# Nanobody substitutions at the surface of a DUF86 protein

The target is a DUF86 domain-containing protein from unclassified Chloroflexota.

Target sequence: MFENAAKALQYHREAGAGWRDDEKTVDAILRRIGNLGEAAKRMPVARRADHERIAWREIIGMRDRVIHGYDDVDPDILGDVLEHDLPELMEQLRQLGVE

Starting nanobody, numbered sequentially along the chain: QVQLVESGGGPVEAGGSLRLSCAASGRILSVLDMAWFRQAPGKEREFLSVLDLLLNTTSIADSVKGRFTMSRDPAKITVYLQMNGLKPEDTAVYYCAASSNSMEDIINGNLPHVDWGQGTQVTVSS

Predicted starting complex, target first:
Amino acid sequence: MFENAAKALQYHREAGAGWRDDEKTVDAILRRIGNLGEAAKRMPVARRADHERIAWREIIGMRDRVIHGYDDVDPDILGDVLEHDLPELMEQLRQLGVE
Amino acid sequence: QVQLVESGGGPVEAGGSLRLSCAASGRILSVLDMAWFRQAPGKEREFLSVLDLLLNTTSIADSVKGRFTMSRDPAKITVYLQMNGLKPEDTAVYYCAASSNSMEDIINGNLPHVDWGQGTQVTVSS
């Protein structure tokens, strides 16, 4: 999970302000978000329940939308996730990954 | 976590119009689906409309199609229900709902993890 979130943020950072118009960057970001949600889906339900601070359901829900609506994803909503939600998720995962 | 605040309800004469608003607070990831429901006294909660913020798609219940329109403010997490041609049978408490589940799950009204507002009363007089 952490690696995919980190890659999505890295691609967003490297592309700079014009990332919305860079088709390769958007595709790479969406693939990483899909992988992130897939990894969350594979996590056992008991393990997800032990870490309820992490937004498991929301991450999985976003993956499902990306898979089914890839070409229709609103870039401003995606940008909000990359700027606000993903950094927080990475901090949460970093804290748990050091256990 | 997620908080939803409805406004815009009140008394209205038959044939009139109202616009309901729902402002959401919390992470955008937690409110990717936003919806309107209503509940008249003694009846079950009725689905009216849902909007997927990520995919910008909407669905409207057949019972109100052509009279009710759902929209959003592009600058913030606020959704609207424009209600035209109001009738006495539209009298109900109108609820805003938010979820990260699929749109089909909201439409079917069987969602274990839906966040609800407190509701706003709409009263349509003859």
């Amino acid at each position: 999970m952490f690696e995919n979130a980190a890659k999505a943020l890295q691609y967003h950072r490297e592309a700079g302000a014009g990332w919305r118009d860079d088709e390769k960057t958007v595709d790479a970001i969406l693939r990483r978000i899909g992988n992130l949600g897939e990894a969350a889906k594979r996590m056992p339900v008991a393990r997800r329940a032990d870490h309820e601070r992490i937004a498991w359901r929301e991450i999985i829900g976003m993956r499902d939308r990306v898979i089914h609506g890839y070409d229709d994803v609103d870039p401003d909503i995606l940008g909000d996730v990359l700027e606000h939600d993903l950094p927080e998720l990475m901090e949460q995962l970093r804290q748990l990954g050091v256990e | 976590q997620v908080q939803l605040v409805e406004s815009g309800g009140g008394p209205v004469e038959a044939g009139g119009s109202l616009r309901l608003s729902c402002a959401a607070s919390g992470r955008i990831l937690s409110v990717l689906d936003m919806a309107w429901f209503r509940q008249a006294p003694g009846k079950e909660r009725e689905f009216l409309s849902v909007l997927d913020l990520l995919l910008n798609t909407t669905s409207i219940a057949d019972s109100v199609k052509g009279r009710f329109t759902m929209s959003r403010d592009p600058a913030k997490i606020t959704v609207y229900l424009q209600m035209n041609g109001l009738k006495p049978e539209d009298t109900a408490v109108y609820y805003c709902a938010a979820s990260s589940n699929s749109m089909e799950d909201i439409i079917n009204g069987n969602l274990p993890h839906v966040d609800w507002g407190q509701g706003t009363q709409v009263t349509v007089s003859s």

Every structure, gain, loss and neutral effect described here was estimated by computation rather than measured.

## CDR2 and the neighbouring loops

The first design, T57->R in the nanobody's CDR2, gave a predicted gain. Threonine had made no steady contact, whereas the longer, positively charged arginine formed a salt bridge with target D72. This design became the baseline.

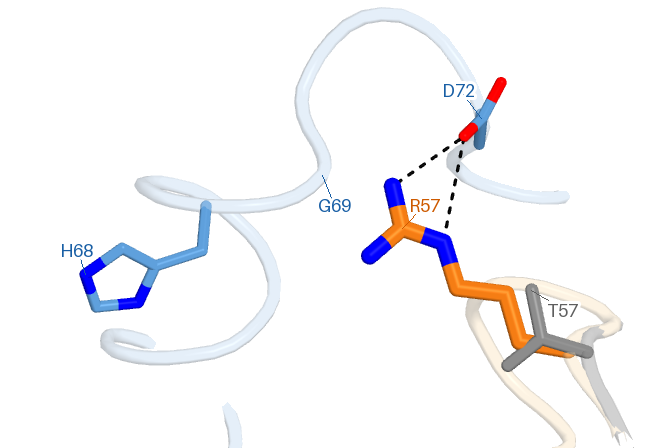
T57->R near target H68, G69 and D72, with the old side chain gray, the new one orange and target residues blue. The close-ups each come from a single predicted structure, whose polar contacts are dashed; the description keeps to bonds found in a majority of the models.

Combining L32->E in CDR1 with L54->I and L55->I in CDR2 produced a large predicted loss. The three leucines had covered target M62, R65, V73 and their neighbours, and the variant could not be placed reliably. A charge beside methionine or the branching of isoleucine might have disturbed this patch, but their effects were not separable.

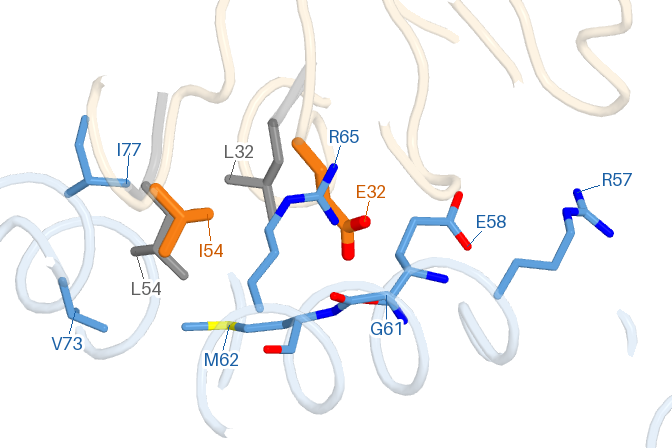
L54->I and L32->E overlaid on the earlier pose, near target M62, R65, V73 and I77.

A design with L29->M, L54->T and N101->F, one substitution in each CDR, was a much poorer predicted binder. L29 had rested against target E58, M62, V81 and D85, L54 against M62, R65, V73 and I77, and N101 had hydrogen-bonded through its backbone to R65. No dependable complex emerged, so the cause remained uncertain.

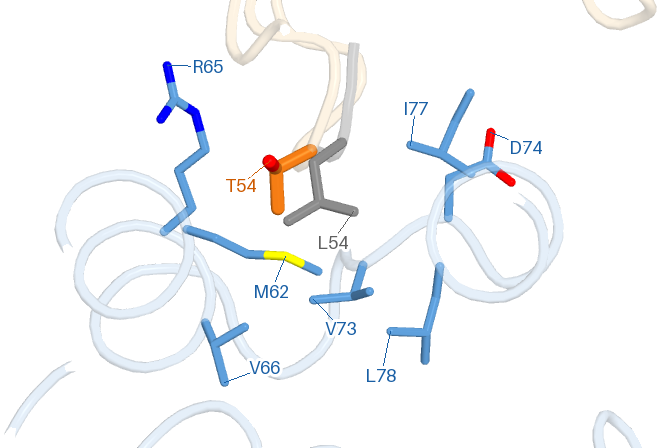
L54->T superimposed on the earlier pose, among target M62, R65, V73 and I77.

N56->R in CDR2 was predicted to be neutral. Unlike the asparagine, which had no lasting contact, arginine lay against target D74 and hydrogen-bonded to the backbone of V73. These additions brought no evident benefit, and the baseline stood.

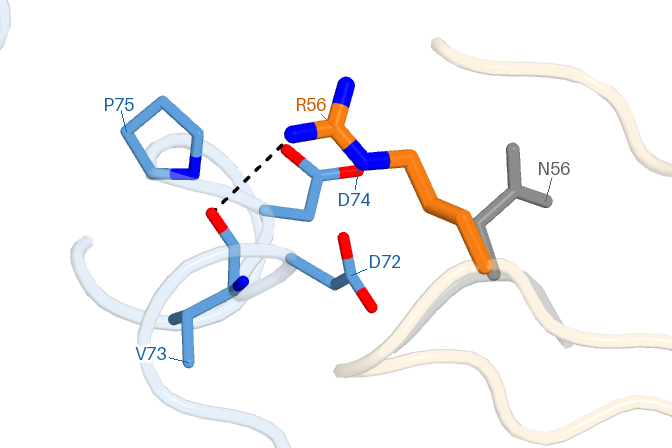
N56->R beside target D72, V73, D74 and P75.

R57->N in CDR2 was expected to reduce affinity. The salt bridge to target D72 disappeared, with nothing in its place. Since threonine had also fared worse than arginine, reach and positive charge seemed to matter here.

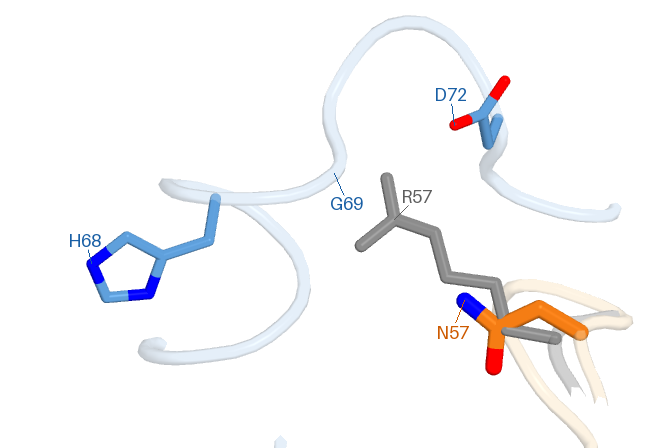
R57->N near target H68, G69 and D72.

## The loops around target R65

In CDR3, N101->A left predicted binding essentially unchanged. Alanine preserved the backbone hydrogen bond to target R65, suggesting that the asparagine side chain contributed little. The substitution was not retained.

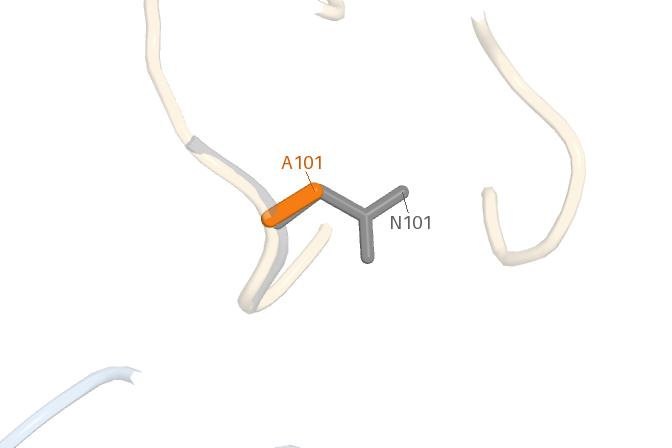
N101->A, with no target residue close enough to be drawn.

Together, the CDR2 substitutions D52->S, L53->I and L54->I were predicted to be deleterious. I54 reproduced the leucine's contacts and I53 settled closer to target I77, but S52 only grazed R65, where aspartate had formed a salt bridge. Nanobody I28 and L29 also lost their backbone hydrogen bonds to target D85. The missing bridge was a plausible cause, though it was not tested alone.

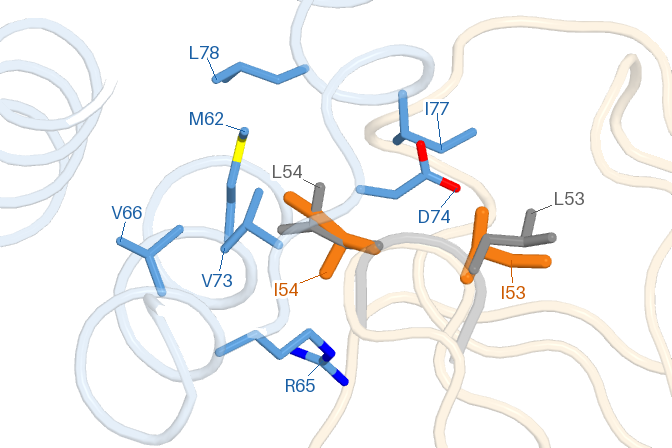
L54->I and L53->I near target M62, R65, V73, D74 and I77.

D33->S in CDR1 yielded a better predicted binder and became the baseline. A salt bridge to target R65 gave way to a hydrogen bond. With nanobody D52 already paired to that arginine, a small neutral partner may have avoided crowding negative charges and the cost of stripping water from another carboxylate.

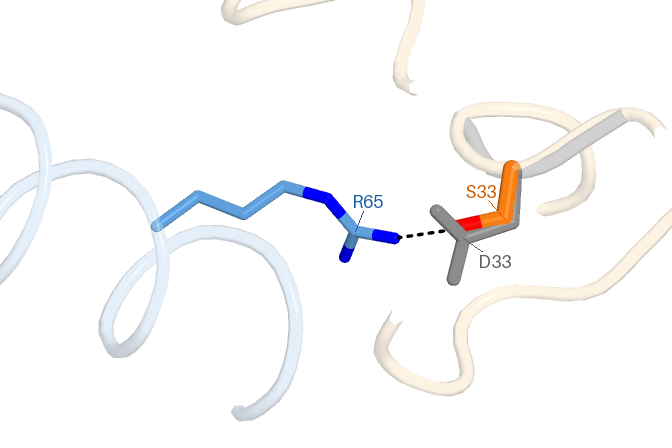
D33->S beside target R65.

R27->Y in CDR1, D52->V in CDR2 and H113->W in CDR3 were jointly expected to reduce affinity sharply. R27 had formed a salt bridge with target E88, D52 another with R65, and H113 had leaned on target R57. Neither tyrosine nor valine could supply the lost charges, which may explain why the model found no convincing binding arrangement, although the bulky tryptophan could also have contributed.

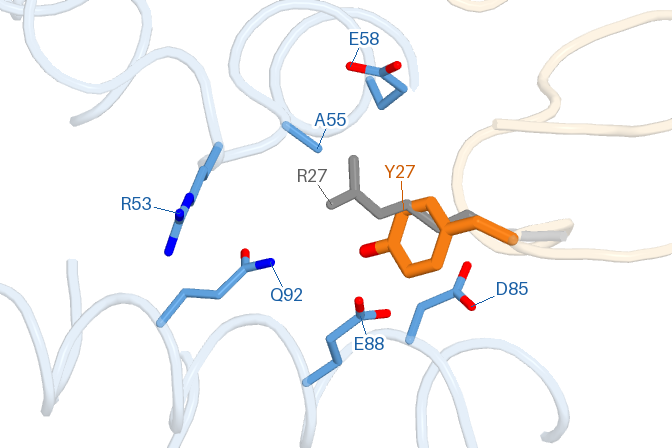
R27->Y laid onto the earlier pose, near target R53, A55, D85 and E88.

## The rim and centre of the contact patch

The design combining V31->R in CDR1, N56->R in CDR2 and P112->E in CDR3 showed a predicted gain. Positions 31 and 112 made no steady target contact before or after. R56 newly met target D74 and hydrogen-bonded to the backbones of D72 and V73, while nanobody R27 came against D85. Because N56->R alone had been neutral on the previous baseline, the contacts did not readily explain the gain. All three substitutions were carried forward.

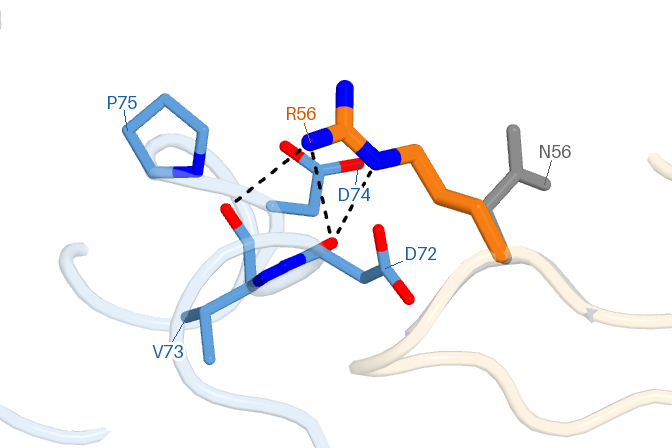
N56->R next to target D72, V73, D74 and P75.

A large predicted loss followed D52->T and L55->P in CDR2 with S100->D in CDR3, and the binding position became uncertain. D52 had paired with target R65, L55 had covered the surface from R65 to V73, and S100 had touched E58. Removing the salt bridge, constraining the loop with proline or placing an acid beside E58 could each have been costly.

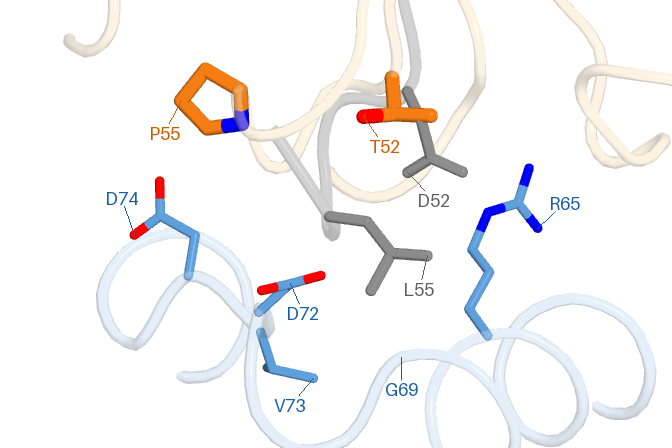
L55->P and D52->T overlaid on the earlier pose, near target R65, G69, D72 and V73.

L32->I in CDR1 made a poorer predicted binder. Leucine had touched both target M62 and R65, but isoleucine kept only R65. Branching closer to the backbone probably left it unable to fit against the methionine.

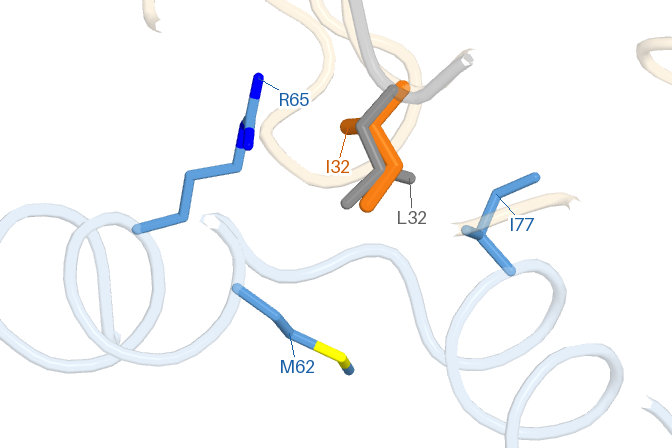
L32->I near target M62, R65 and I77.

In CDR2, L55->N was predicted to be strongly deleterious. Asparagine gave up the leucine's packing on target R65, G69, D72 and V73, instead touching and hydrogen-bonding to Y70. Nanobody I28 also shifted from target D80 and V81 to I77. New salt bridges, from nanobody R27 to D85 and R56 to D72, apparently could not compensate for the lost nonpolar cover.

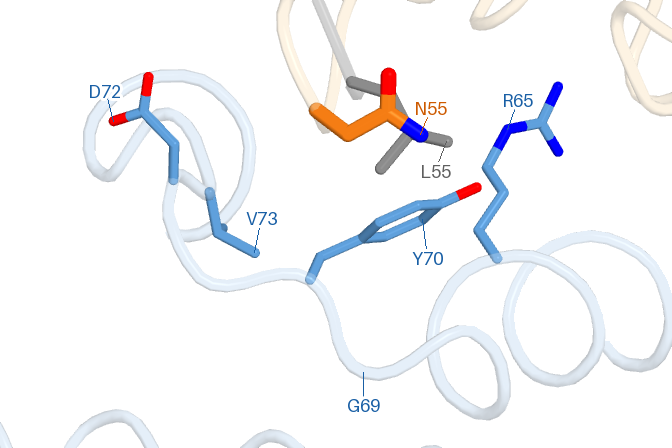
L55->N among target R65, G69, Y70, D72 and V73.

L55->E was expected to reduce affinity greatly. Of the leucine's partners, glutamate kept only target R65, without forming a salt bridge to it, and nanobody I28 again left D80 and V81. A carboxylate was probably ill suited to a spot bordered by acidic D72 and nonpolar V73.

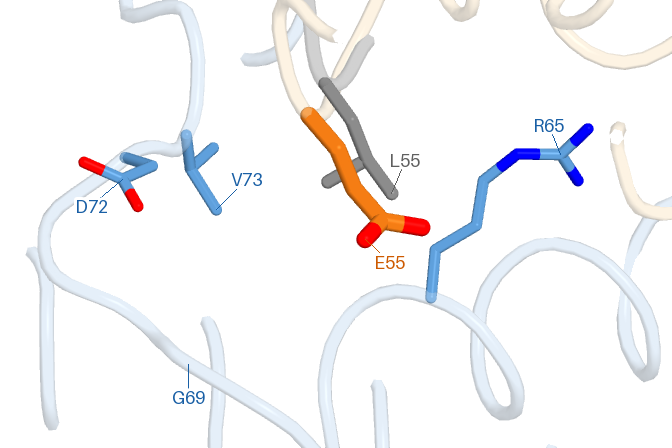
L55->E near target R65, G69, D72 and V73.

With S33->N in CDR1, R57->T in CDR2 and N101->A in CDR3, the predicted loss was large. N33 scarcely reached target R65, to which serine had hydrogen-bonded. T57 lost the salt bridge to target D72, and nanobody L55 slipped off D72 and V73. A101 kept its backbone bond and had been neutral alone, so the other substitutions were the likelier causes.

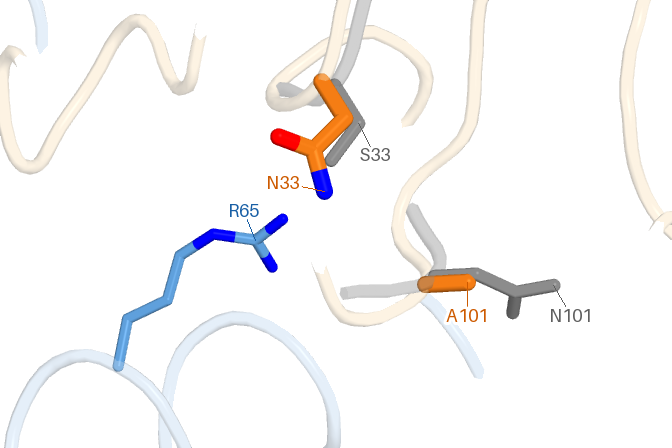
N101->A and S33->N with target R65.

L55->G gave a far poorer predicted binder, with no trustworthy placement on the target. Glycine removed the side chain that had spanned target R65, G69, D72 and V73, and may also have loosened CDR2. As with asparagine and glutamate, the result suggested a need for leucine's nonpolar bulk.

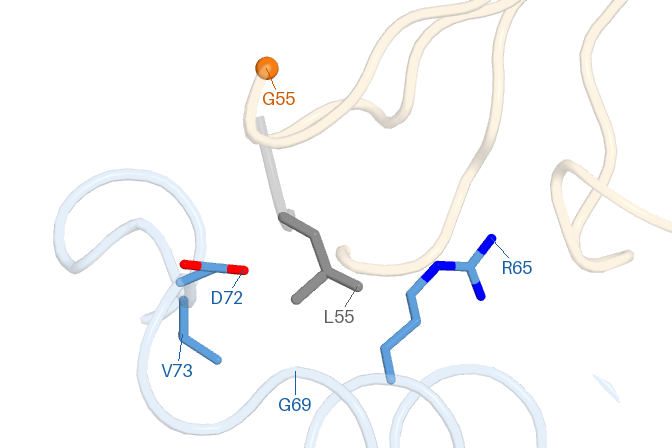
L55->G superimposed on the earlier pose, near target R65, G69, D72 and V73.

## The CDR1 and CDR3 flanks

I28->F in CDR1 had little predicted effect and was not adopted. Phenylalanine kept the contact with target D80 and the backbone hydrogen bond to D85, but lost V81. The position seemed to tolerate a larger hydrophobic group without profiting from it.

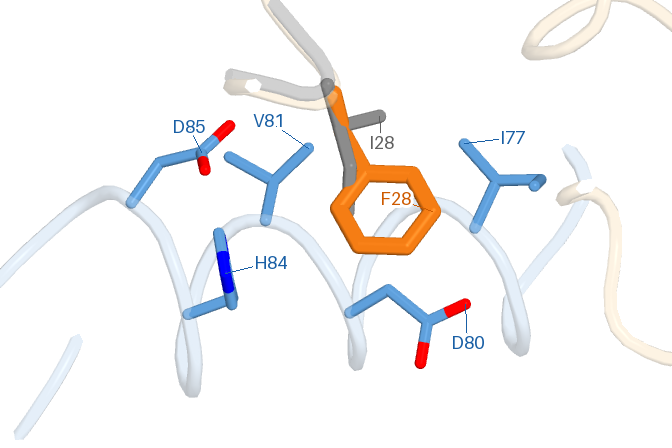
I28->F near target I77, D80, V81, H84 and D85.

S102->Y in CDR3 brought a predicted loss. Serine had only brushed target R65, whereas tyrosine lay against R65 and H68. Although other contacts also appeared, nanobody R27 lost its packing on D85, and I28 lost both V81 and its backbone bond to D85. The ring may have shifted the nanobody at the expense of CDR1.

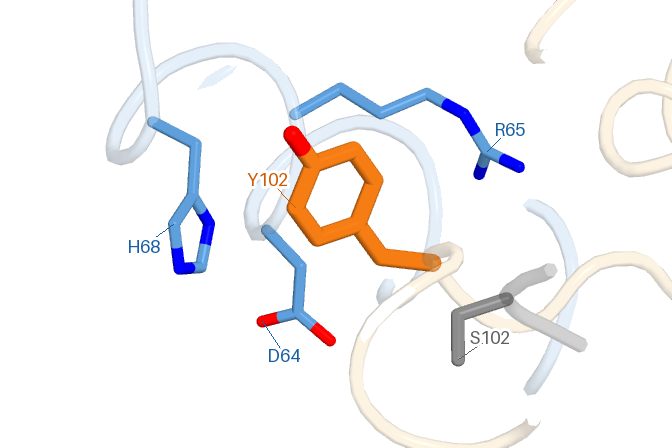
S102->Y beside target D64, R65 and H68.

## The complete interface

The best design overall carried V31->R, D33->S, N56->R, T57->R and P112->E. It was a far better predicted binder than the starting nanobody, although its interface was modelled with only moderate confidence.

Final nanobody sequence: QVQLVESGGGPVEAGGSLRLSCAASGRILSRLSMAWFRQAPGKEREFLSVLDLLLRRTSIADSVKGRFTMSRDPAKITVYLQMNGLKPEDTAVYYCAASSNSMEDIINGNLEHVDWGQGTQVTVSS

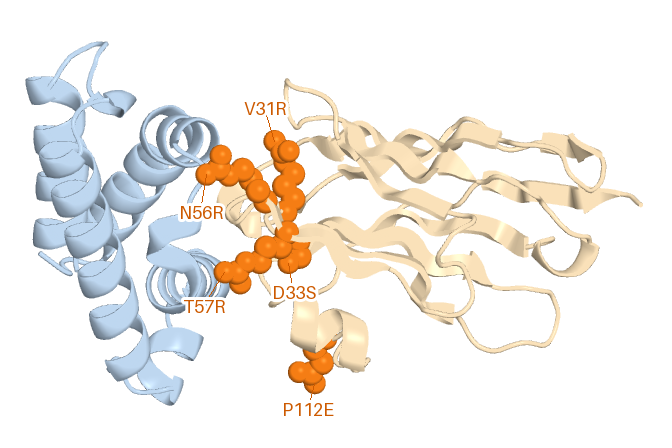
The final complex, with the target pale blue, the nanobody pale orange and side chains that differ from the start as orange spheres.

The predictions favored a nonpolar centre, with nanobody L29, L32, L54 and L55 covering target M62, V73, I77, V81 and the side chain of R65. Single substitutions supported leucine most clearly at 55 and, by a smaller margin, at 32. The evidence for 29 and 54 came only from contacts and combined substitutions.

Around that centre, they favored arginine at nanobody 57 to reach target D72, and serine at 33 to hydrogen-bond to target R65, alongside the salt bridge from D52 and the backbone bonds from 100 and 101. Every design that replaced D52 was a poorer predicted binder, though each had other changes too. Nanobody R27 paired with target E88, while positions 28 and 101 accepted phenylalanine and alanine, respectively. R31, R56 and E112 were supported only as a group.

The choices to avoid, by these predictions, were polar residues or glycine at 55, isoleucine at 32, short neutral side chains at 57, aspartate at 33 and tyrosine at 102. Added contacts were not reliably helpful, particularly when the existing packing was disturbed.